The target is a ParB/Sulfiredoxin domain-containing protein from the TACK group.

Target sequence: MTVFVLEILLLDISNLLSHENVVKDRVASLSSRILRDGFIKKAIAVDKSSFVVLDGHHRVEAARKIGLRRIPAIVLDYSSERVIVTPYNIRKEDVIRAALEGKRFPPKTTRHMISLEGHLFHISRIEPDVRLDIKALR

Starting nanobody binder, numbered sequentially like the target: QVQLQESGGGLVQAGGSLRLSCAASGTIVSDNVMGWYRQAPGKERELVAGILRNGRTVYADSVKSRFTISRDNAKNTVYLQMNSLKPEDTAVYYCAAYLPYGSRKKYWGQGTQVTVSS

Backbone model:
């Protein structure tokens, strides 16, 4: 059995590569909620080889909008067969290429899944809950 | 101080081949996402090829199967082998380094001109 060692890292937002556009109204509402709460509640998921964002594009943009420099993240091996991108017509290479080229997919084009004990879950299943004060993330 | 020095550009006939080199200093190429980008007159800079920290490669559709990105860690150098060149490949080619950690996002070389004549 392969054990995922999921360490939460504080990553510089400027080093992250987005592959998908965001919904502006959702970014606005999320940024307002984060300011009201004063903390970030959930880590995002990124690839260790490229720092391409696999999940959490809206959280990244919301954090950027309110002036944060860093965001909590888990770093995964995107080449692992346990990490799966959907729908079937999108390959991991397509995701990485979009990010590197700066030609992002429309919102909600991709969903990233994780295979655990033969079952598929949305990757957010392994994203840890956090309580990181936004003052510490500036 | 990260510096990227491109070389190997020039004039070549259509159907010909050329190899670009990008020598890096101040960083280790295998620690970076390295890429080749190009910009033709009046156009936006576009990705040509990338090589990830784990050695995986990605290519623009327009160059797939004709171009090969590689790296030589001993020489701290990234290459772009360009085969079956077309006039449409005429551009200034830039090496880029993307350091996923730290406070700096991306570094660019000065560029090298590739001109493909018919």
């Amino acid at each position: 059995m392969t054990v995922f060692v999921l360490e939460i890292l504080l990553l510089d937002i400027s080093n992250l590569l987005s592959h998908e556009n965001v919904v502006k109204d959702r970014v606005a509402s999320l940024s307002s909620r984060i300011l009201r709460d004063g903390f970030i509640k959930k880590a995002i998921a990124v690839d260790k080889s490229s720092f391409v964002v696999l999940d959490g594009h809206h959280r990244v943009e919301a954090a950027r909008k309110i002036g944060l420099r860093r965001i909590p993240a888990i770093v995964l091996d995107y080449s692992s067969e346990r990490v799966i991108v959907t729908p079937y017509n999108i390959r991991k290479e397509d995701v990485i290429r979009a990010a590197l080229e700066g030609k992002r997919f429309p919102p909600k084009t991709t969903r990233h899944m994780i295979s655990l004990e033969g079952h598929l879950f949305h990757i957010s299943r392994i994203e840890p809950d956090v309580r990181l004060d936004i003052k510490a993330l500036r | 101080q990260v510096q990227l020095q491109e070389s190997g550009g020039g004039l070549v006939q259509a159907g010909g081949s050329l190899r670009l080199s990008c020598a890096a200093s101040g960083t280790i190429v295998s620690d970076n996402v390295m890429g080749w980008y190009r910009q033709a007159p009046g156009k936006e800079r576009e990705l040509v090829a990338g090589i990830l920290r784990n050695g995986r490669t990605v290519y623009a559709d327009s160059v797939k199967s004709r171009f090969t990105i590689s790296r030589d860690n001993a020489k701290n150098t990234v290459y772009l082998q360009m085969n079956s060149l077309k006039p449409e490949d005429t551009a200034v080619y830039y090496c880029a380094a993307y350091l996923p950690y730290g406070s700096r996002k991306k570094y660019w070389g000065q560029g090298t001109q590739v001109t493909v004549s018919s």

All structures and binding outcomes here come from computation, and none has been measured.

Is this binder improved by Val58Gly with Leu99Ser? It appears not; predicted binding worsens sharply. The binder's Val58, in CDR2, rests against Glu93 and Ile96 on a target helix, while its Leu99, in CDR3, only grazes target Asn15. The variant cannot be placed reliably on the target. Glycine removes the side chain covering Ile96, a plausible cause, though the serine may also matter.

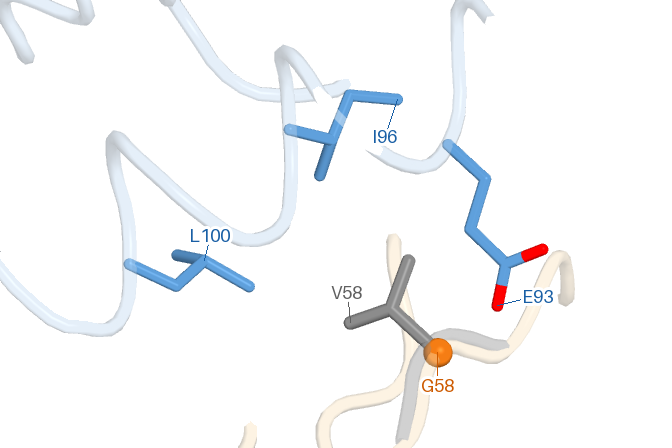
Val58Gly, overlaid on the earlier pose near target Glu93, Ile96 and Leu100, with the old side chain gray, the new one orange and the target's residues blue. In every panel, a dashed line is a polar contact in that particular model; some don't hold up in repeat predictions, and the text doesn't count them.

Up, down or flat: how does Arg53Tyr affect predicted binding? Down, by a lot. In the incumbent, the best design so far, CDR2's Arg53 hydrogen-bonds to the backbone of target Lys48 and lies against target Ser49. With tyrosine, no dependable pose emerges. A stiff, neutral ring probably cannot follow this target loop as the long, flexible arginine does.

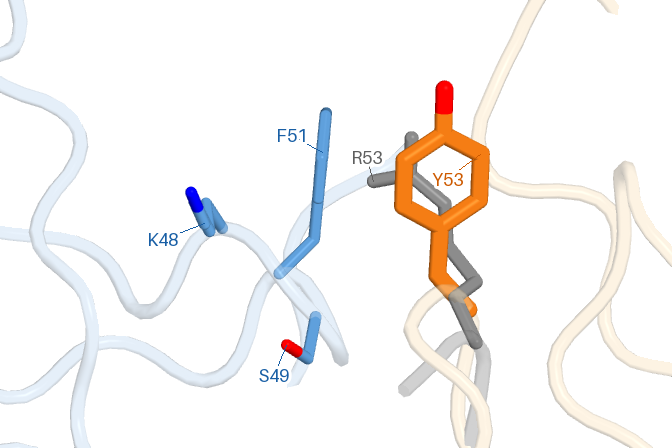
Arg53Tyr beside target Lys48, Ser49 and Phe51.

Does the variant with Arg53Asp, Tyr59His and Tyr98His gain or lose affinity? It is predicted to lose a great deal. Besides Arg53, it replaces the binder's Tyr59, which skims target Glu93 and Arg97, and its Tyr98, which leans on target Leu17. Its position on the target is uncertain. Aspartate is short and cannot donate arginine's hydrogen bond, which fits the previous loss, but the histidines may contribute too.

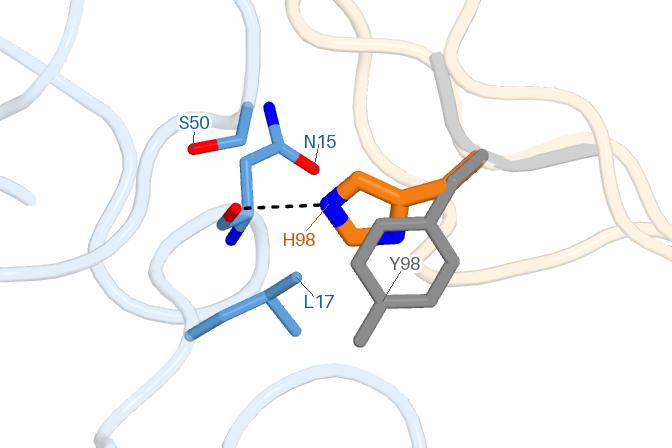
Tyr98His near target Asn15, Leu17 and Ser50.

If the binder carried Leu52Phe and Arg56Lys, would binding get stronger? No, it is expected to weaken greatly. Both sit in CDR2: Leu52 nestles among target Ser49, Ser50 and Ile96, and Arg56 touches target Ser79. No convincing complex forms in the model. Lysine keeps the charge, so the bulky ring is the likelier culprit, although this pair cannot establish that.

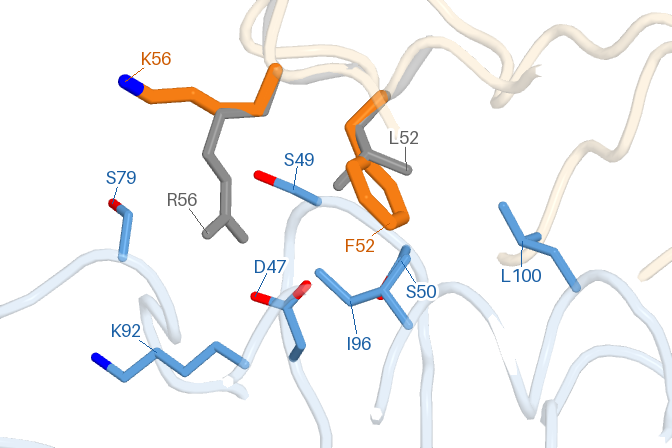
Leu52Phe and Arg56Lys, overlaid on the earlier pose near target Ser49, Ser50, Ser79 and Ile96.

Say we put Val33Leu and Leu52Ser into the binder: gain, loss or no real change? A large predicted loss. Val33, in CDR1, and Leu52 both contact target Ser50, and the variant has no well-defined pose. Serine may leave target Ile96 without a hydrophobic partner, while the longer leucine at 33 may crowd its surroundings.

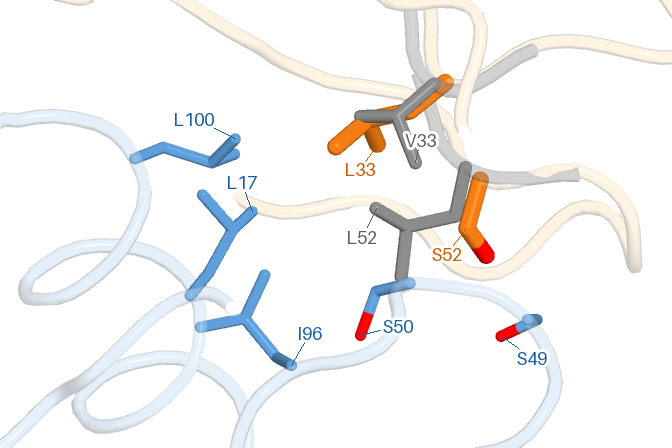
Val33Leu and Leu52Ser near target Ser49, Ser50, Ile96 and Leu100.

Would Tyr59Asp bind any differently from the incumbent? No, essentially no differently in the prediction. Where the binder's tyrosine made only glancing contact, the aspartate hydrogen-bonds through its backbone to target Arg97 but sits near the like charge of target Glu93. Elsewhere, binder Lys105 approaches the similarly charged target Arg104, and binder Gly102 loses its backbone bond to target Asn15. These effects may cancel, and the edit is not kept.

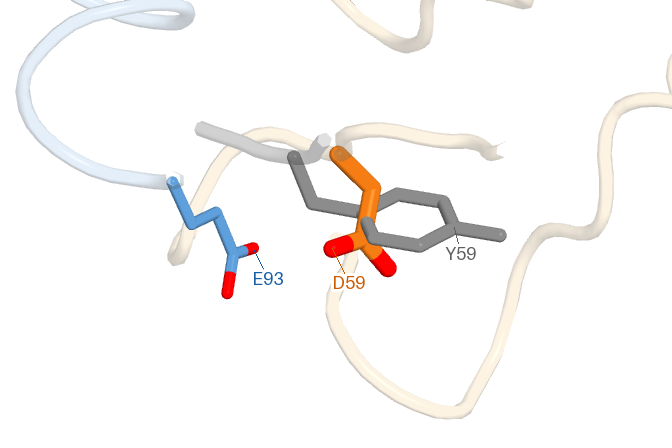
Tyr59Asp beside target Glu93.

Is the binder improved by Asn54Leu, Pro100Asn and Gly102Ser? It appears not; modelled binding is far weaker. CDR2's Asn54 hydrogen-bonds to target Ser49. In CDR3, Pro100 and Gly102 make backbone bonds to target Asn15, and the proline also meets target Phe51. The variant finds no trustworthy placement. Leucine cannot make asparagine's side-chain bond, and a polar residue at 100 may suit Phe51 poorly, but their effects cannot be separated.

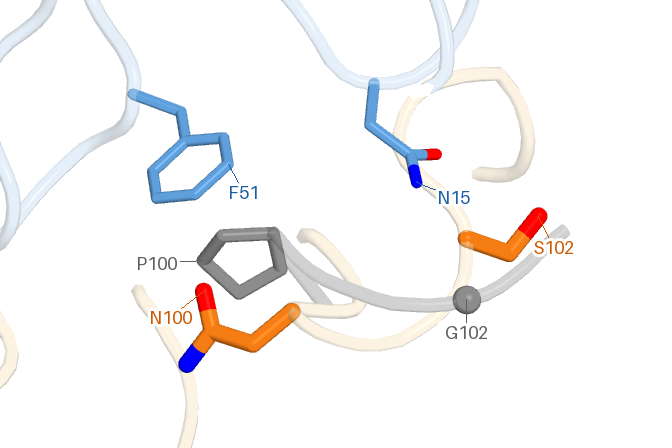
Pro100Asn and Gly102Ser, overlaid on the earlier pose near target Asn15 and Phe51.

Does Asn54His with Arg104His send predicted binding up, down or nowhere? Steeply down, and the pose becomes unreliable. The binder's Arg104, in CDR3, only brushes target Asn15, so suspicion falls on Asn54. Histidine can form hydrogen bonds, but its ring may not fit where the small amide meets target Ser49.

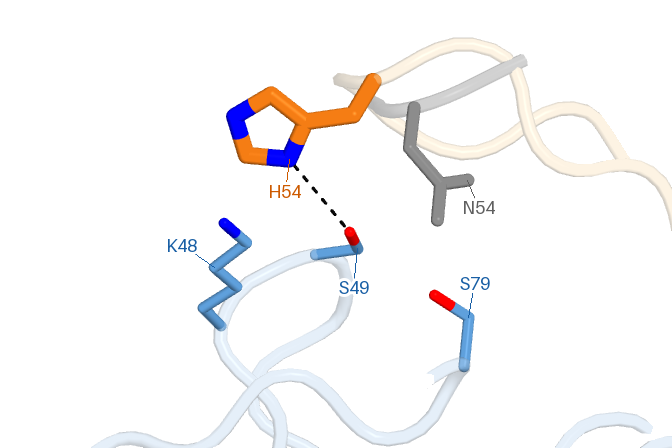
Asn54His near target Lys48, Ser49 and Ser79.

Does the Thr57Tyr and Lys106Met variant gain or lose affinity? It loses affinity in the model. Binder position 57, in CDR2, scarcely reaches target Glu93 with either side chain, and position 106, in CDR3, has no lasting target contact before or after. A like-charge approach between binder Lys64 and target Arg97 even disappears. The contacts do not explain this loss.

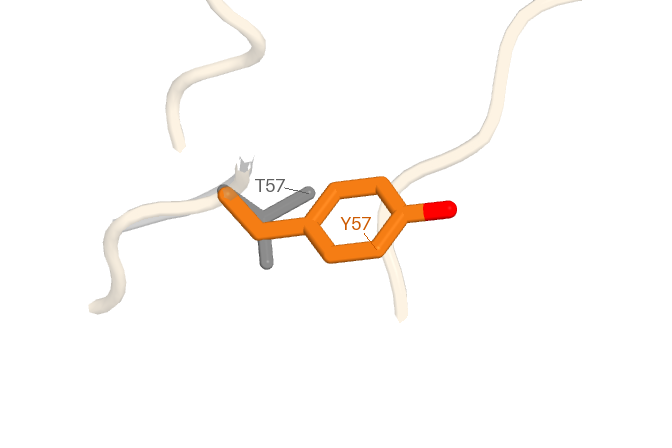
Thr57Tyr, with no target residue near enough to be drawn.

With Asn54Leu and Ser103Asp, would binding get stronger? No, it is predicted to weaken instead. The binder's Ser103, in CDR3, lies at the fringe near target Asp12 and Asn15, while leucine again removes the side-chain bond to target Ser49. The pose is left in doubt. Every variant replacing Asn54 has fared worse, which suggests that the amide matters, though it is never changed alone.

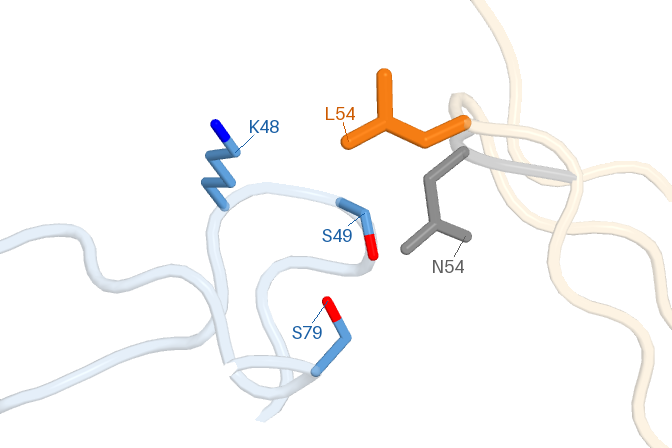
Asn54Leu beside target Lys48, Ser49 and Ser79.

Suppose we make Leu52Gly and Tyr98Ile: gain, loss or no real change? A heavy computed loss, with no settled pose. Glycine takes away the side chain bridging target Ser49, Ser50 and Ile96, and isoleucine shortens the one reaching target Leu17. An empty space at binder position 52 would fit the serine result, but either edit could be responsible.

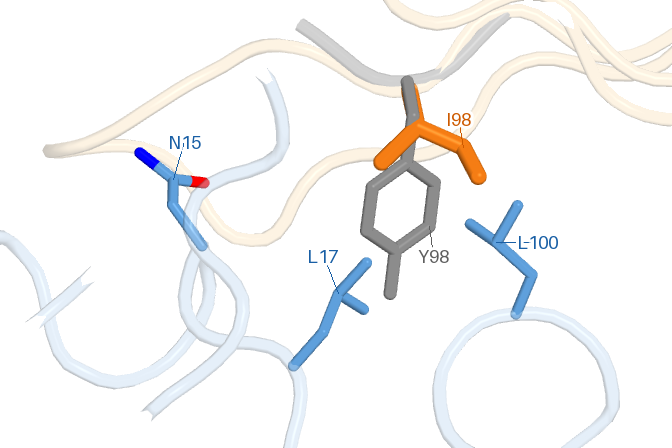
Tyr98Ile, overlaid on the earlier pose near target Asn15, Leu17 and Leu100.

Would Leu52Phe alone bind any differently from the incumbent? Yes, much more weakly by prediction, and again without a credible pose. The ring is therefore enough to cause a large loss without Arg56Lys. Phenylalanine is hydrophobic like leucine, so the likely problem is size and shape in the space between target Ser49, Ser50 and Ile96.

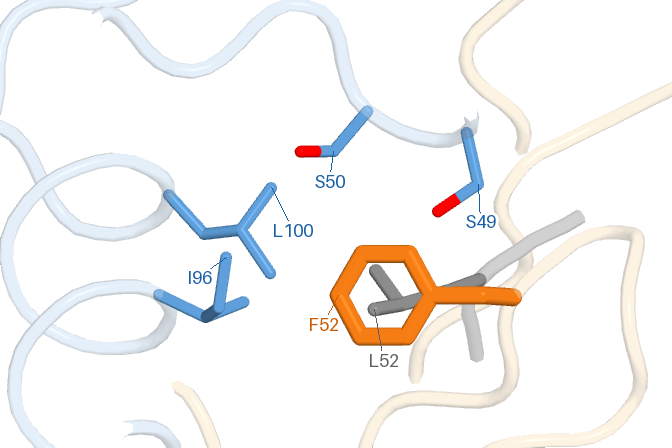
Leu52Phe among target Ser49, Ser50, Ile96 and Leu100.

Is the binder improved by Pro100Ile? It appears so; predicted binding strengthens. Isoleucine keeps proline's backbone bond to target Asn15 and its contact with target Phe51, and also reaches target Ser50. Binder Leu47 now touches target Arg97, and binder Tyr98 hydrogen-bonds to the backbone of target Leu100. The branched hydrophobic side chain probably fills this spot more completely. This variant becomes the incumbent.

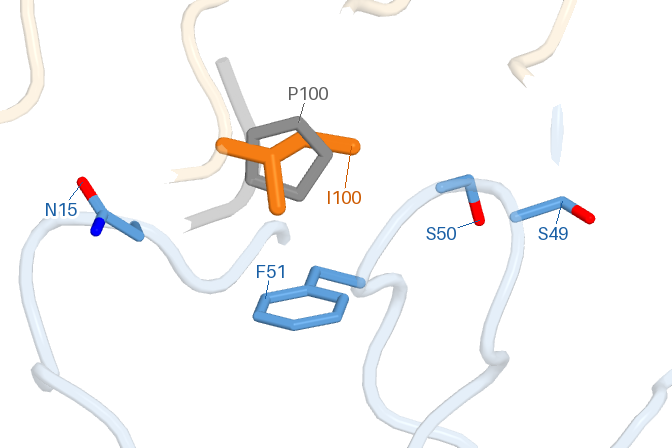
Pro100Ile near target Asn15, Ser49, Ser50 and Phe51.

Up, down or flat: what does Val58Arg do to predicted binding? Far down. Valine's snug contact with target Glu93 and Ile96 gives way to an unresolved pose. Although arginine could in principle pair with Glu93, it is long and would bring positive charge near target Arg97. Taken with the glycine variant, this suggests that binder position 58 needs a compact hydrophobic side chain.

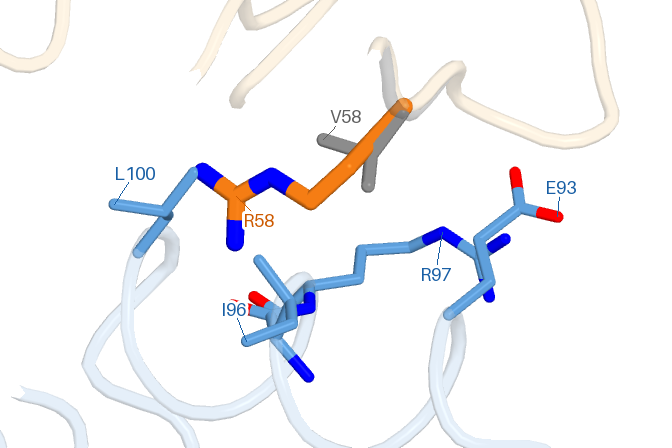
Val58Arg, overlaid on the earlier pose near target Glu93, Ile96, Arg97 and Leu100.

Does the variant with Leu52Ile and Arg104Gly gain or lose affinity? It gains predicted affinity. The incumbent's Leu52 touches target Ser50 and Ile96, and isoleucine also recovers contact with Ser49. Glycine at binder position 104 gives up arginine's contact with target Ser14 but keeps the backbone bond to Asn15. Binder Arg56 gains a salt bridge to target Glu93 and binder Val58 reaches target Arg97, while Tyr98 loses its bond to target Leu100. Reshaping position 52 at the same size may seat CDR2 better, though neither edit is isolated. Both are carried forward.

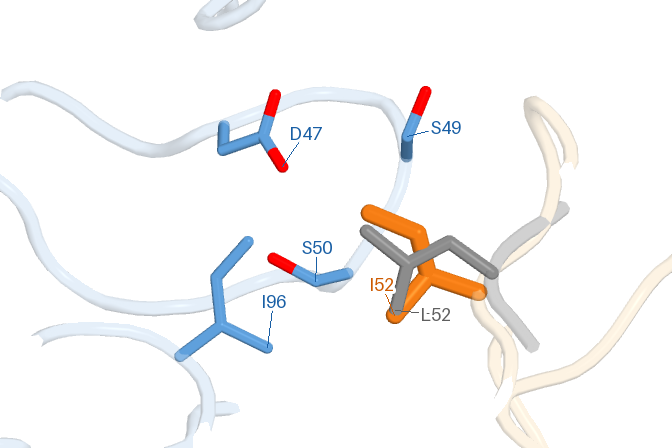
Leu52Ile among target Asp47, Ser49, Ser50 and Ile96.

If the binder carried Val33Ile, Ile52Gln and Tyr98Phe, would binding get stronger? No, it is expected to become far weaker. In the incumbent, Val33 contacts target Ser50 and Leu100, and Tyr98 contacts target Leu17 and Leu100. The model cannot place the variant with confidence. Glutamine puts a polar amide where Ile52 meets target Ile96, making it the leading suspect, although the other edits may play a part.

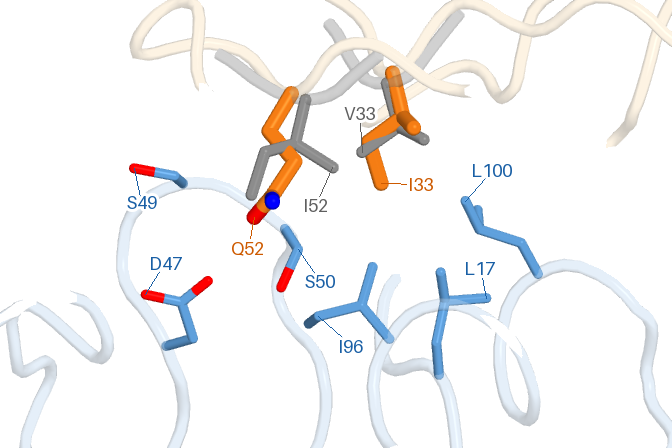
Ile52Gln and Val33Ile near target Ser49, Ser50, Ile96 and Leu100.

Say we introduce Val33Ile, Tyr98Arg and Ser103Asp: gain, loss or no real change? A predicted gain. Binder Ile33 keeps valine's contacts with target Ser50 and Leu100. Binder Arg98 leaves target Leu100 but still lies along Leu17, and its long reach probably allows the new hydrogen bond to the backbone of target Ser14. Asp103 stays peripheral, near target Ser14 and Asn15. Binder Tyr101 regains contact with target Phe51, while binder Leu47 leaves target Leu100, and binder Ile100 and Gly104 lose their backbone bonds to Asn15.

No single edit can take the credit, and all three are kept. Val33Ile and Ser103Asp each appeared in a losing variant, so those losses more likely arose from their companions.

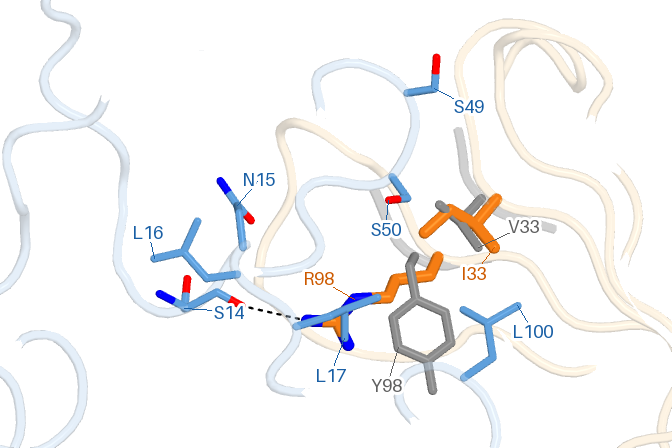
Val33Ile and Tyr98Arg near target Ser14, Leu17, Ser50 and Leu100.

Which design is best overall? The one carrying Val33Ile, Leu52Ile, Tyr98Arg, Pro100Ile, Ser103Asp and Arg104Gly. It is predicted to bind far better than the starting design, with a confidently modelled interface.

Its sequence: QVQLQESGGGLVQAGGSLRLSCAASGTIVSDNIMGWYRQAPGKERELVAGIIRNGRTVYADSVKSRFTISRDNAKNTVYLQMNSLKPEDTAVYYCAARLIYGDGKKYWGQGTQVTVSS

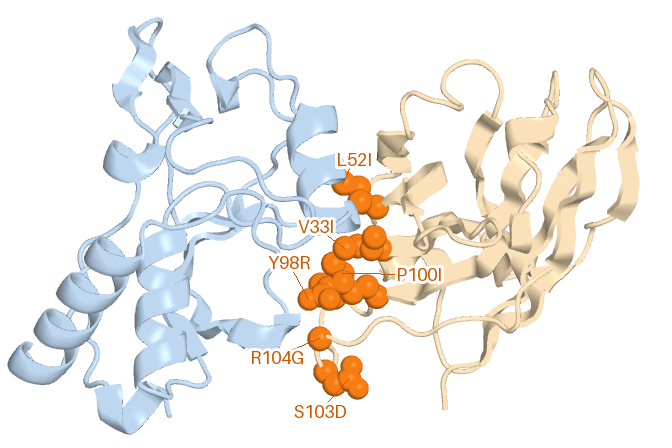
The whole final complex, with the target pale blue, the binder pale orange and side chains that differ from the start as orange spheres.

What does this target want from a binder? The predictions favor medium-sized aliphatic side chains over the patch formed by target Ser50, Phe51, Ile96 and Leu100: isoleucine at binder positions 33, 52 and 100, and valine at 58. Binder Tyr101 adds a ring against Phe51.

Around that patch they favor well-placed polar groups. Binder Arg53 and Asn54 hold the target's Lys48–Ser49 loop, and binder Arg56 pairs with target Glu93. Binder Tyr37 and Arg98 bond to the backbones of target Leu100 and Ser14 respectively, while the backbones of binder Tyr59 and Gly102 bond to target Arg97 and Asn15.

The clearest things to avoid, each predicted to be costly alone, are phenylalanine at binder position 52, tyrosine at 53 and arginine at 58. Combined edits also argue, less firmly, against tiny or polar residues at 52, glycine at 58, aspartate at 53 and replacing Asn54.